# Antibody Fv designs against the molybdopterin synthase sulfur carrier subunit from Eubacteriales

Target sequence: MSGGGCMVTVKIFGVARLRAGTGTFRCDENEVKNIDGLLNRIPNTTRKEAKDLVVLVNGNPAGRHRSLKDGDEVALLAPAGGG

Starting Fv, numbered sequentially along each chain: VH: QVQLVQSGAEVKKPGSSVKVSCKASGGSILRYAISWVRQAPGQGLEWMGWIILIIDKTNYAQKFQGRVIITADESSNTAYMELNSLKSEDTAVYYCAKQDLFNSVYSDDDVSNYFDIWGQGTMVTVSS VL: DIVLTQTPLSLPVSLGDQASISCRSSQSVDEDDGDNSIHWYLQKPGQSPKLLIYKISNRDSGVPDRFSGSGSGTDFTLKISRVEAEDLGVYFCSQVSDNGKFTFGAGTKLELK

A model of the two together, with the target as the first chain:
Amino acid sequence: MSGGGCMVTVKIFGVARLRAGTGTFRCDENEVKNIDGLLNRIPNTTRKEAKDLVVLVNGNPAGRHRSLKDGDEVALLAPAGGG
Amino acid sequence: QVQLVQSGAEVKKPGSSVKVSCKASGGSILRYAISWVRQAPGQGLEWMGWIILIIDKTNYAQKFQGRVIITADESSNTAYMELNSLKSEDTAVYYCAKQDLFNSVYSDDDVSNYFDIWGQGTMVTVSS
Amino acid sequence: DIVLTQTPLSLPVSLGDQASISCRSSQSVDEDDGDNSIHWYLQKPGQSPKLLIYKISNRDSGVPDRFSGSGSGTDFTLKISRVEAEDLGVYFCSQVSDNGKFTFGAGTKLELK
Repeated sequence: MSGGGCMVTVKIFGVARLRAGTGTFRCDENEVKNIDGLLNRIPNTTRKEAKDLVVLVNGNPAGRHRSLKDGDEVALLAPAGGG
Repeated sequence: QVQLVQSGAEVKKPGSSVKVSCKASGGSILRYAISWVRQAPGQGLEWMGWIILIIDKTNYAQKFQGRVIITADESSNTAYMELNSLKSEDTAVYYCAKQDLFNSVYSDDDVSNYFDIWGQGTMVTVSS
Repeated sequence: DIVLTQTPLSLPVSLGDQASISCRSSQSVDEDDGDNSIHWYLQKPGQSPKLLIYKISNRDSGVPDRFSGSGSGTDFTLKISRVEAEDLGVYFCSQVSDNGKFTFGAGTKLELK
């Protein structure tokens, strides 16, 4: 239902969580259209730092163009240090 | 090279449970989604569910919701699938398969919504 | 709730033939975000499935160039330009939903006639 309680929930893991100062936040889907836009909304995190994150949407690896919708659950993981 | 090695074949009675293991080597289970996929004799592939241990999340196919439990243990680098209330139609080969999670958000070639490595399979026979 | 329909279910061939296998999805692959693309696996007799083609047209490491994938929207095709004995087995397409659930097609058995 548009306009009422439409939210994307973001959870942050690893060292990225320590940098952000929080383990979770929410974004209004009307203000964040896709992952690329979401990367600008991470607390205490520069765009350069955000670019290195691994992004899962509903458990699936997602690229920067992935569209976000109400009820999506986004996980942000620290970049892989090793292979 | 990453490998997934599964536990051995099982023969079970109807109404019982089975727990199949899937041990990863050559890589950390924290970097993967581990899916379980079964194949009844002469049939196709049927996805059952996955676990993503690093975010402590599971996802199950509707058909198996309530009967399947997928877990993983970081220290042993092993995932497990437990199927309860077994019936004869649960006779199948059960595979684990992995999907890499750690892809750059800016690398279009690294969006890994496919299974790149599969275990050897575990035959589970349910007979009275 | 994605349904993948593969045709044919059985494809008898002679060695050296061209083979073509179809996978039709109940939902279109989104060209803009591409995350829910079509992938292909080969299961040789007595073996586990093995990744063959990912994201419609990309061959996995070690896959010969006689294999090619193509398609868009809801219609996808796997082609083998010249079938060899090692290509025999069952081919499966797969796709993931927006909710993280995977679906396989029923499979196409490539076999000698």

All structures and outcomes here are computed predictions, with no experimental check.

## Heavy-chain Asn113→Leu

Heavy-chain Asn113→Leu seems to diminish predicted affinity sharply. In the template, the best design so far, this CDR-H3 asparagine hydrogen-bonds to the backbone of target Pro61. Leucine's side chain cannot make that bond, which may be why the variant finds no reliable binding position.

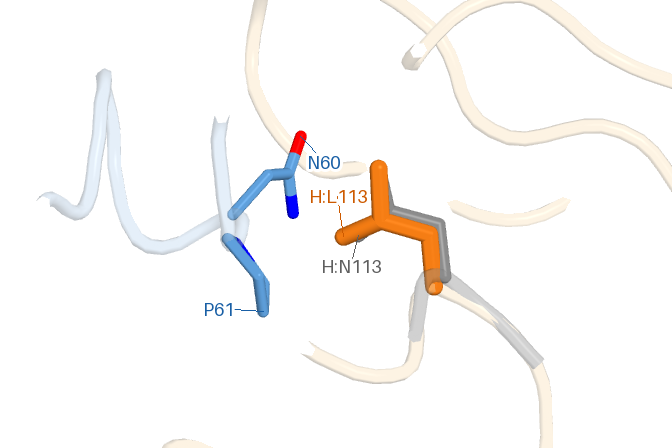
Heavy-chain Asn113→Leu laid onto the template's pose near target Asn60 and Pro61, with the old side chain gray, the new one orange and target residues blue. The close-ups each come from a single predicted structure, whose polar contacts are dashed; the discussion ignores those that don't recur across predictions.

## Heavy-chain Val105→Thr

My guess from the prediction is that heavy-chain Val105→Thr leaves binding about unchanged. In CDR-H3, valine rests against target Val55, Gly63 and Arg64 and pairs backbones with Arg64. The more polar threonine only grazes target Leu53 and Val54, but new hydrogen bonds may compensate, joining heavy-chain Tyr106 and Ser107 to the backbone of target Leu53 and Lys51, respectively. The template stays.

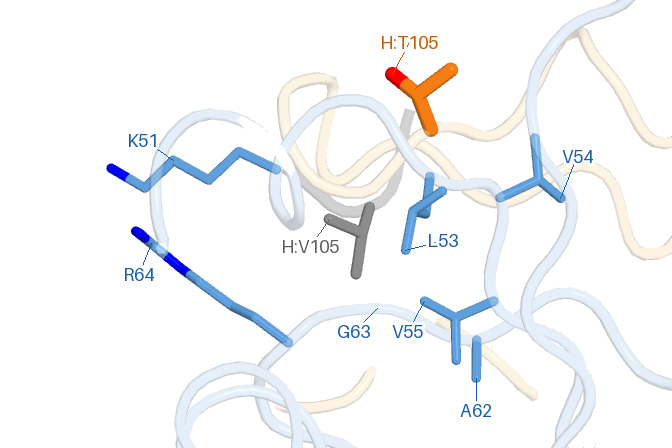
Heavy-chain Val105→Thr with target Lys51, Leu53, Val54, Val55 and Ala62 through Arg64.

## Heavy-chain Ser112→Thr

The heavy-chain Ser112→Thr variant's predicted affinity is roughly maintained. Both side chains merely brush target Pro61, so the extra methyl group in CDR-H3 probably has little to act on. Serine stays.

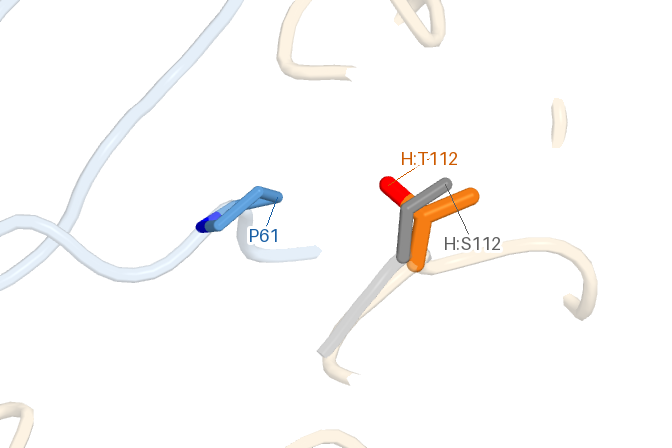
Heavy-chain Ser112→Thr beside target Pro61.

## Light-chain Lys101→Arg

Basically, light-chain Lys101→Arg pushes predicted binding neither up nor down. The mutation preserves a positive charge in CDR-L3, and neither residue holds a lasting contact with the target. It is not kept.

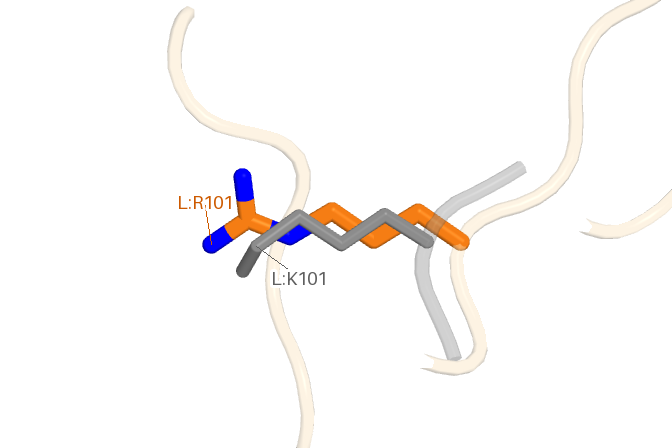
Light-chain Lys101→Arg, with no target residue near enough to draw.

## Heavy-chain Leu101→Pro, Val105→Gly and Ser112→Gly

Heavy-chain Leu101→Pro, Val105→Gly and Ser112→Gly together seem to diminish predicted affinity, and the binding position becomes uncertain. The mutations replace the leucine lying against target Leu56 and Pro61, strip the side chain facing target Val55, and trim a peripheral serine. Lost nonpolar surface and altered CDR-H3 flexibility are both plausible causes. The template stays.

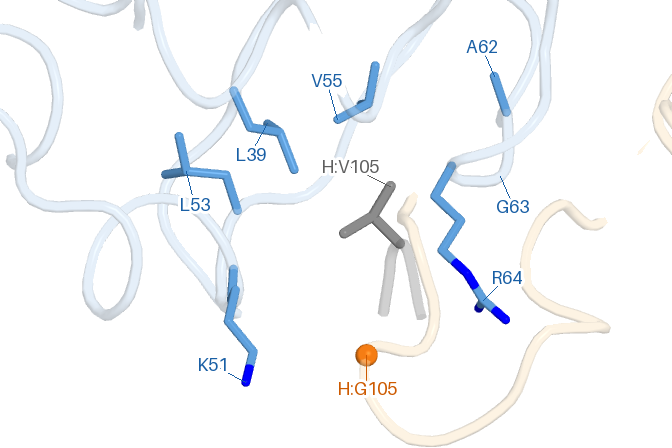
Heavy-chain Val105→Gly laid onto the template's pose near target Leu53, Val55, Gly63 and Arg64.

## Heavy-chain Ile54→Pro and Asn113→Leu, light-chain Asp98→Lys

My guess from the prediction is that heavy-chain Ile54→Pro and Asn113→Leu with light-chain Asp98→Lys weaken binding greatly. No dependable pose emerges. In the template, heavy-chain Ile54 skims target Phe13 and Leu77, and light-chain Asp98 has a backbone hydrogen bond with target Asn58. Asn113→Leu is very costly alone, so this discarded design says little about the other mutations.

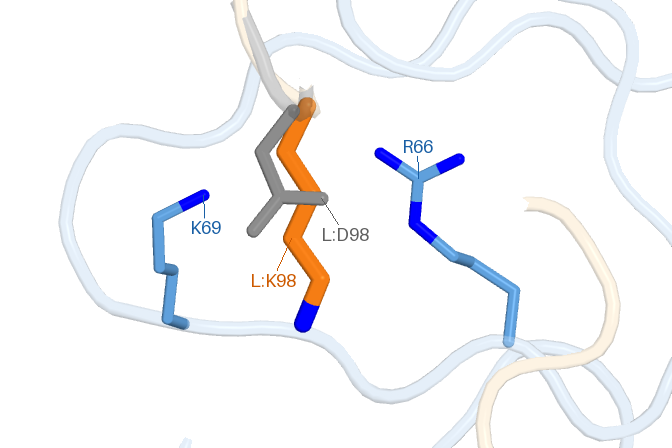
Light-chain Asp98→Lys laid onto the template's pose near target Arg66 and Lys69.

## Heavy-chain Ile55→Val

The heavy-chain Ile55→Val variant's predicted affinity falls steeply. This CDR-H2 isoleucine sits against Phe13 and Ala75 on the target's strands. Valine is just one carbon smaller, yet the complex can no longer be placed reliably, suggesting that this nonpolar patch needs a close fit. Isoleucine stays.

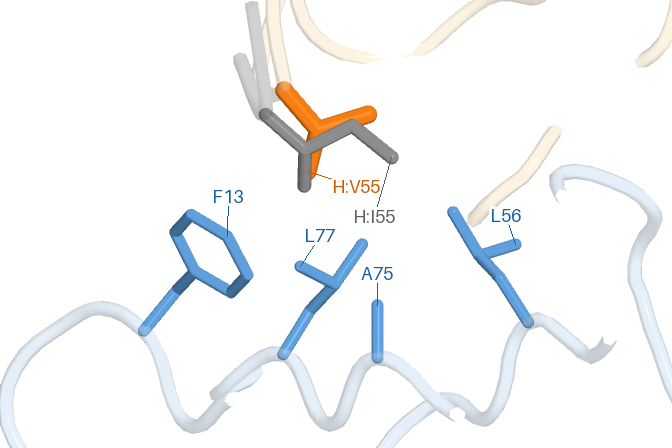
Heavy-chain Ile55→Val with target Phe13, Leu56, Ala75 and Leu77.

## Heavy-chain Gln99→Arg

Basically, heavy-chain Gln99→Arg pushes predicted binding far upward. Glutamine at the base of CDR-H3 only brushes target Pro61, while the longer arginine hydrogen-bonds to the backbone of target Gly59. Light-chain Val96 now meets target Asn60, and light-chain Ser97 gains a backbone hydrogen bond with it. A firmer hold on this loop apparently outweighs a lost bond between light-chain Asp35 and target Gly63. This design becomes the template.

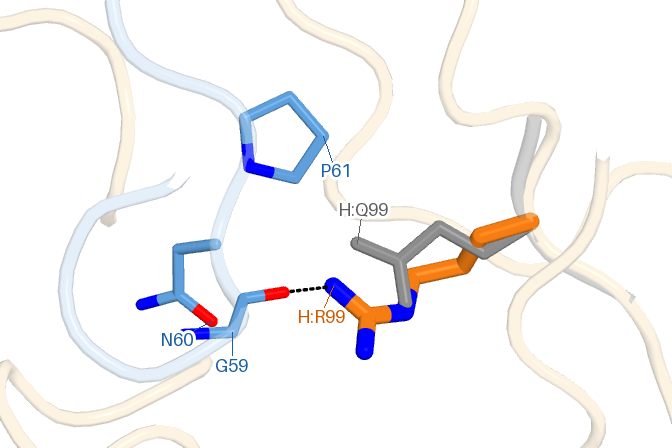
Heavy-chain Gln99→Arg with target Gly59, Asn60 and Pro61.

## Heavy-chain Leu101→Phe and Ser104→Asp, light-chain Asp98→Pro

Heavy-chain Leu101→Phe and Ser104→Asp with light-chain Asp98→Pro seem to diminish predicted affinity severely, leaving the pose unresolved. Phenylalanine may crowd target Leu56 and Pro61, and the new aspartate adds charge where serine grazes Pro61. In CDR-L3, proline cannot retain the salt bridge to target Lys69 and may disturb the backbone bond to target Asn58. These effects cannot be separated, and none of the mutations is kept.

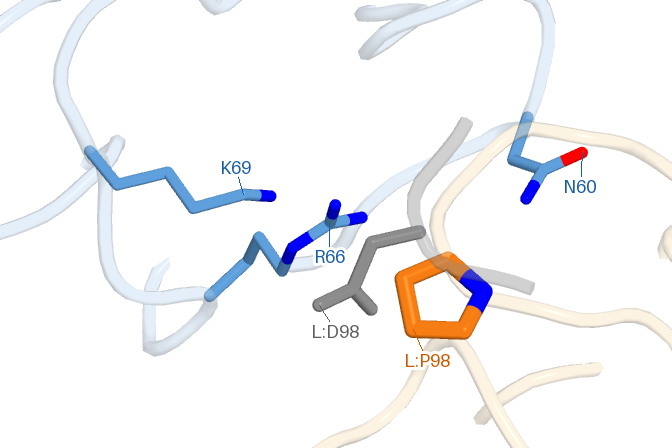
Light-chain Asp98→Pro with target Asn60, Arg66 and Lys69.

## Heavy-chain Val105→Pro and Ser107→Asp

My guess from the prediction is that heavy-chain Val105→Pro with Ser107→Asp leaves binding much the same. In this template, valine lies against target Asp52, Leu53 and Val54, whereas proline lightly touches target Leu53, Val55, Ala62 and Gly63. Heavy-chain position 107 has no stable contact either way. Heavy-chain Tyr106 gains a hydrogen bond to target Arg47 and contact with target Lys51, perhaps offsetting the looser fit. The template stays.

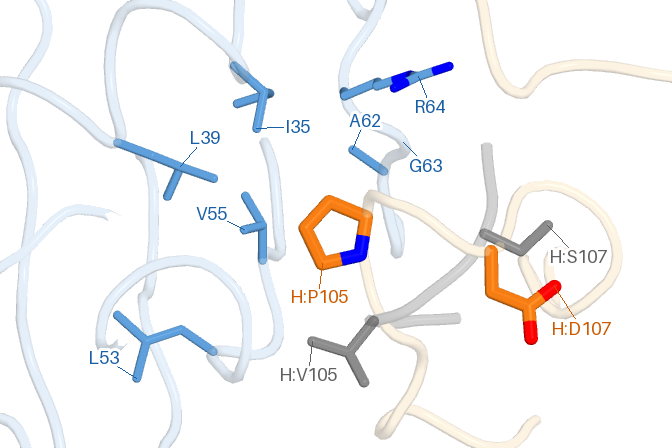
Heavy-chain Val105→Pro and Ser107→Asp near target Leu53, Val55, Ala62 and Gly63.

## Heavy-chain Asn103→Gly

The heavy-chain Asn103→Gly variant's predicted affinity decreases. Neither residue engages the target consistently, so contacts do not explain the drop. Glycine may change the shapes available to CDR-H3. The template keeps asparagine.

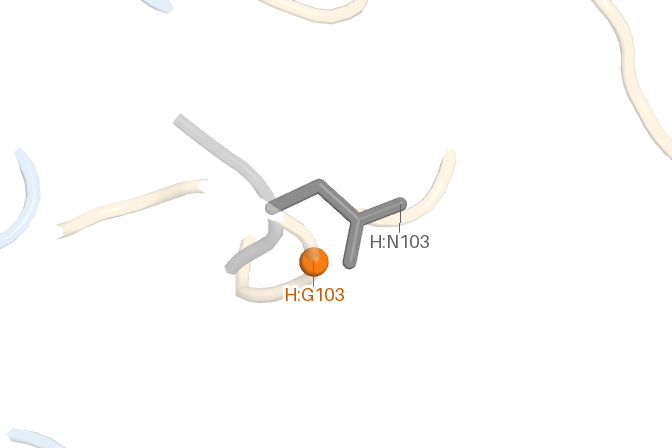
Heavy-chain Asn103→Gly, with no target residue within drawing range.

## Heavy-chain Ala33→Gly, Val111→Ile and Ser112→Arg

Basically, heavy-chain Ala33→Gly, Val111→Ile and Ser112→Arg together push predicted binding upward. Isoleucine covers target Pro61 and Ala62 as valine does, with more nonpolar surface. Arginine gives up serine's faint touch on Pro61, and position 33 in CDR-H1 has no lasting contact before or after. Fuller packing is possible, but no single mutation can be credited. All three enter the template.

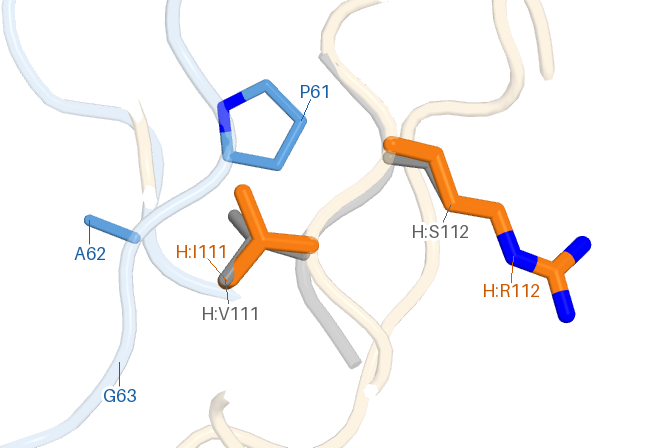
Heavy-chain Val111→Ile and Ser112→Arg with target Pro61, Ala62 and Gly63.

## Heavy-chain Ile52→Leu and Arg99→Leu, light-chain Asp35→Val

Heavy-chain Ile52→Leu and Arg99→Leu with light-chain Asp35→Val seem to diminish predicted affinity drastically, and no trustworthy pose remains. The first reshapes a CDR-H2 side chain resting on target Leu56 and Gly59. The others remove the groups that hydrogen-bond to target Gly59 and form a salt bridge with target Arg66. Losing those polar anchors is a plausible cause, though neither is tested alone. The template stays.

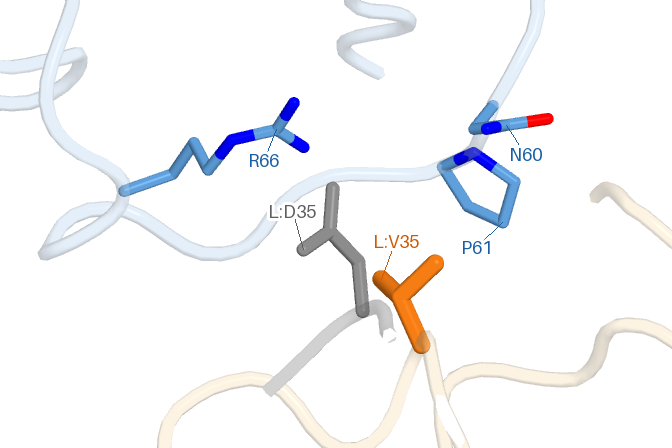
Light-chain Asp35→Val with target Asn60, Pro61 and Arg66.

## Heavy-chain Arg99→Tyr and Asn113→Ile

My guess from the prediction is that heavy-chain Arg99→Tyr with Asn113→Ile weakens binding greatly. Tyrosine preserves the hydrogen bond to target Gly59, isoleucine preserves asparagine's contact with target Asn60, and both also press against target Pro61. However, heavy-chain Leu101 leaves Pro61 and light-chain Val96 leaves Asn60. The new side chains may displace useful neighbors, so the bond to Gly59 appears insufficient by itself. Both mutations are dropped.

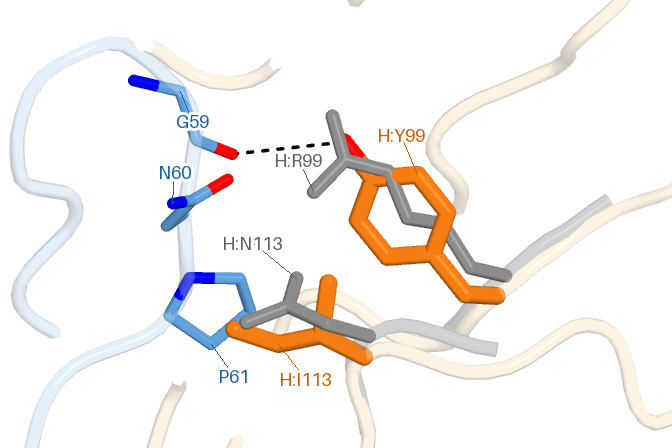
Heavy-chain Arg99→Tyr and Asn113→Ile with target Gly59, Asn60 and Pro61.

## Heavy-chain Tyr106→Thr, light-chain Gly100→Asp

With heavy-chain Tyr106→Thr and light-chain Gly100→Asp, predicted affinity decreases sharply. Tyrosine hydrogen-bonds to target Asp36 and Arg47 and lies against target Leu39, Lys51 and Arg64, and threonine keeps none of this. Where glycine only skims target Asn58 and Asn60, aspartate hydrogen-bonds to both and forms a salt bridge with target Arg66.

Those gains come with further losses: heavy-chain Arg99 releases target Gly59, heavy-chain Leu101 leaves target Leu56, and light-chain Asp33 leaves target Arg66. The interface appears to shift unfavorably, and the template stays.

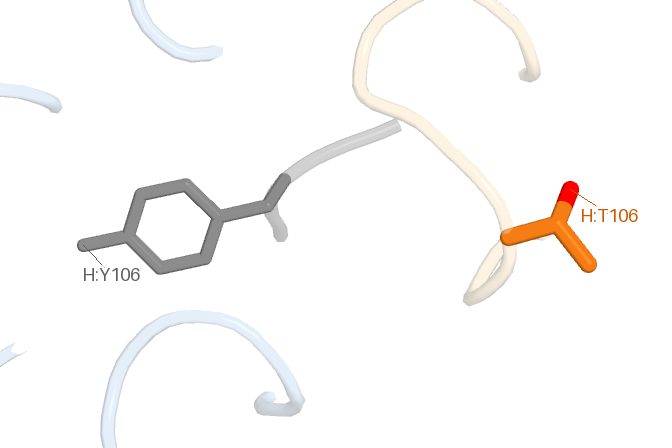
Heavy-chain Tyr106→Thr, with the old binder laid onto the new pose and no target residue close enough to draw.

## Heavy-chain Tyr106→Lys

Basically, heavy-chain Tyr106→Lys leaves predicted binding where it is. Lysine retains none of tyrosine's contacts, heavy-chain Leu101 again leaves target Leu56, and light-chain Asp35 trades packing against target Arg66 for target Ala62. The contacts do not explain this tolerance. It suggests that the ring is dispensable, and that its loss alone does not account for the previous design's drop. The template keeps tyrosine.

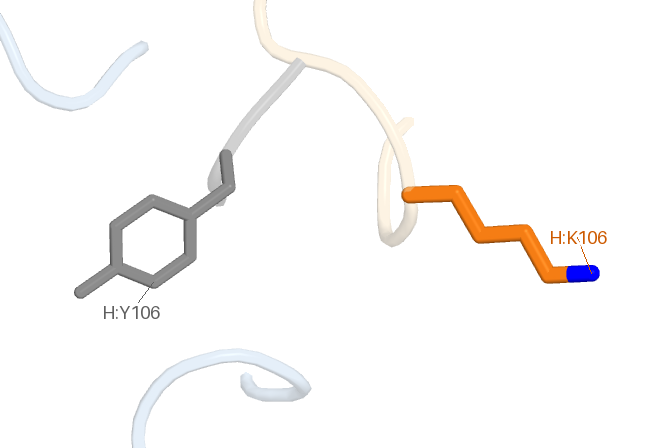
Heavy-chain Tyr106→Lys, with the old binder laid onto the new pose and no target residue in drawing range.

## Heavy-chain Ile55→Leu and Asn113→Gln, light-chain Asn99→His

Heavy-chain Ile55→Leu and Asn113→Gln with light-chain Asn99→His seem to diminish predicted affinity greatly, leaving the Fv's placement in doubt. Leucine alters the branching against target Phe13 and Ala75, glutamine lengthens the side chain beside target Asn60, and histidine replaces a residue that grazes target Asn58 and Lys69. Both heavy-chain positions are sensitive in single mutations, so either could be responsible. The template stays.

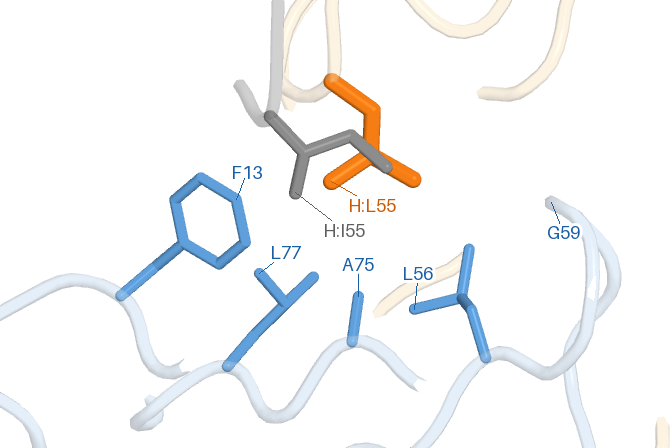
Heavy-chain Ile55→Leu with target Phe13, Leu56, Gly59, Ala75 and Leu77.

## Heavy-chain Asn103→Gly and Val105→Pro

My guess from the prediction is that heavy-chain Asn103→Gly with Val105→Pro strengthens binding. Proline keeps valine's contact with target Val55 and backbone bond with target Arg64, and adds target Gly63. Glycine brushes target Leu53 and Val54, where asparagine brushes Val54, Pro61 and Ala62. Heavy-chain Tyr106 and Ile111 and light-chain Asp35 gain packing against target Asp36, Gly63 and Ala62, respectively.

On the earlier template, this glycine is unfavorable alone and this proline is neutral alongside Ser107→Asp. A flexible residue near a rigid one may help CDR-H3 settle, although the intervening mutations could also matter. Both are kept.

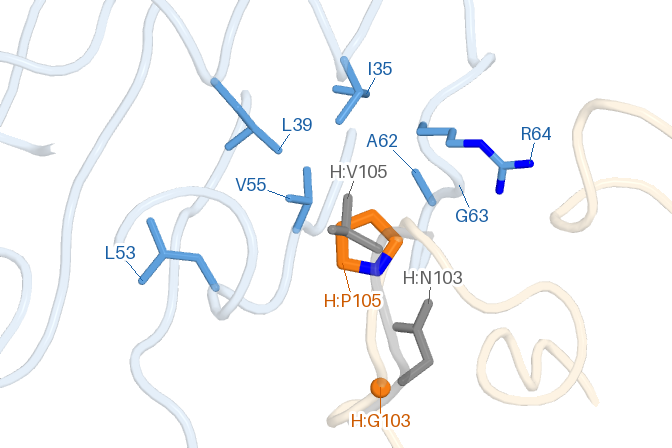
Heavy-chain Asn103→Gly and Val105→Pro near target Leu53, Val55, Gly63 and Arg64.

## The resulting design and what the target wants

The best design overall carries heavy-chain Ala33→Gly, Gln99→Arg, Asn103→Gly, Val105→Pro, Val111→Ile and Ser112→Arg, with the light chain unchanged. Its interface is modelled confidently, and it is predicted to bind far better than the starting Fv.

Final sequence: VH: QVQLVQSGAEVKKPGSSVKVSCKASGGSILRYGISWVRQAPGQGLEWMGWIILIIDKTNYAQKFQGRVIITADESSNTAYMELNSLKSEDTAVYYCAKRDLFGSPYSDDDIRNYFDIWGQGTMVTVSS VL: DIVLTQTPLSLPVSLGDQASISCRSSQSVDEDDGDNSIHWYLQKPGQSPKLLIYKISNRDSGVPDRFSGSGSGTDFTLKISRVEAEDLGVYFCSQVSDNGKFTFGAGTKLELK

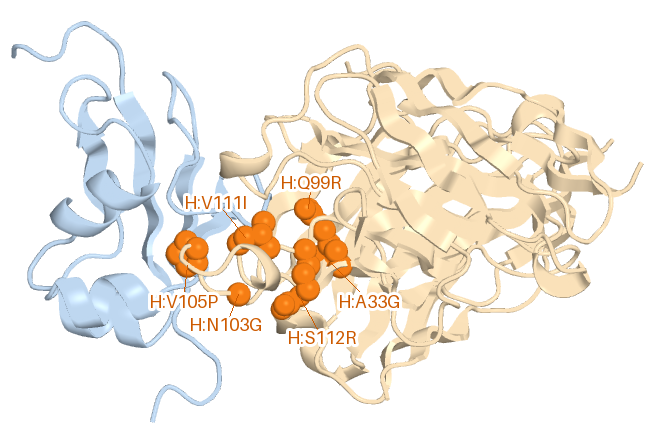
The whole final complex, with the target pale blue, the binder pale orange and side chains that differ from the start as orange spheres.

The predictions favor a close hold on the target loop from Asn58 to Arg66. Heavy-chain Arg99, the clearest single gain, supplies a long hydrogen-bond donor for the Gly59 backbone, and heavy-chain Asn113 supplies a compact one for Pro61. Heavy-chain Ile111 and Pro105, the latter accompanied by Gly103, add nonpolar cover, while light-chain Val96 and Ser97 meet target Asn60.

On the target's strands, the predictions favor well-fitted hydrophobic side chains: heavy-chain Ile55 against Phe13 and Ala75, Ile52 and Leu101 against Leu56, and Phe102 against Val54 and Leu77. Complementary charges complete the modelled interface, though none is tested alone. Heavy-chain Lys57 pairs with target Glu73, heavy-chain Asp108 with target Arg64, and light-chain Asp35 with target Arg66.

The predictions argue against shortening heavy-chain Ile55 or making Asn113 hydrophobic, and every combination that replaces Arg99 or Leu101 fares worse. Heavy-chain positions 106 and 112 and light-chain position 101 tolerate some change. New contacts are best judged by the whole interface, since they can come at the expense of existing ones.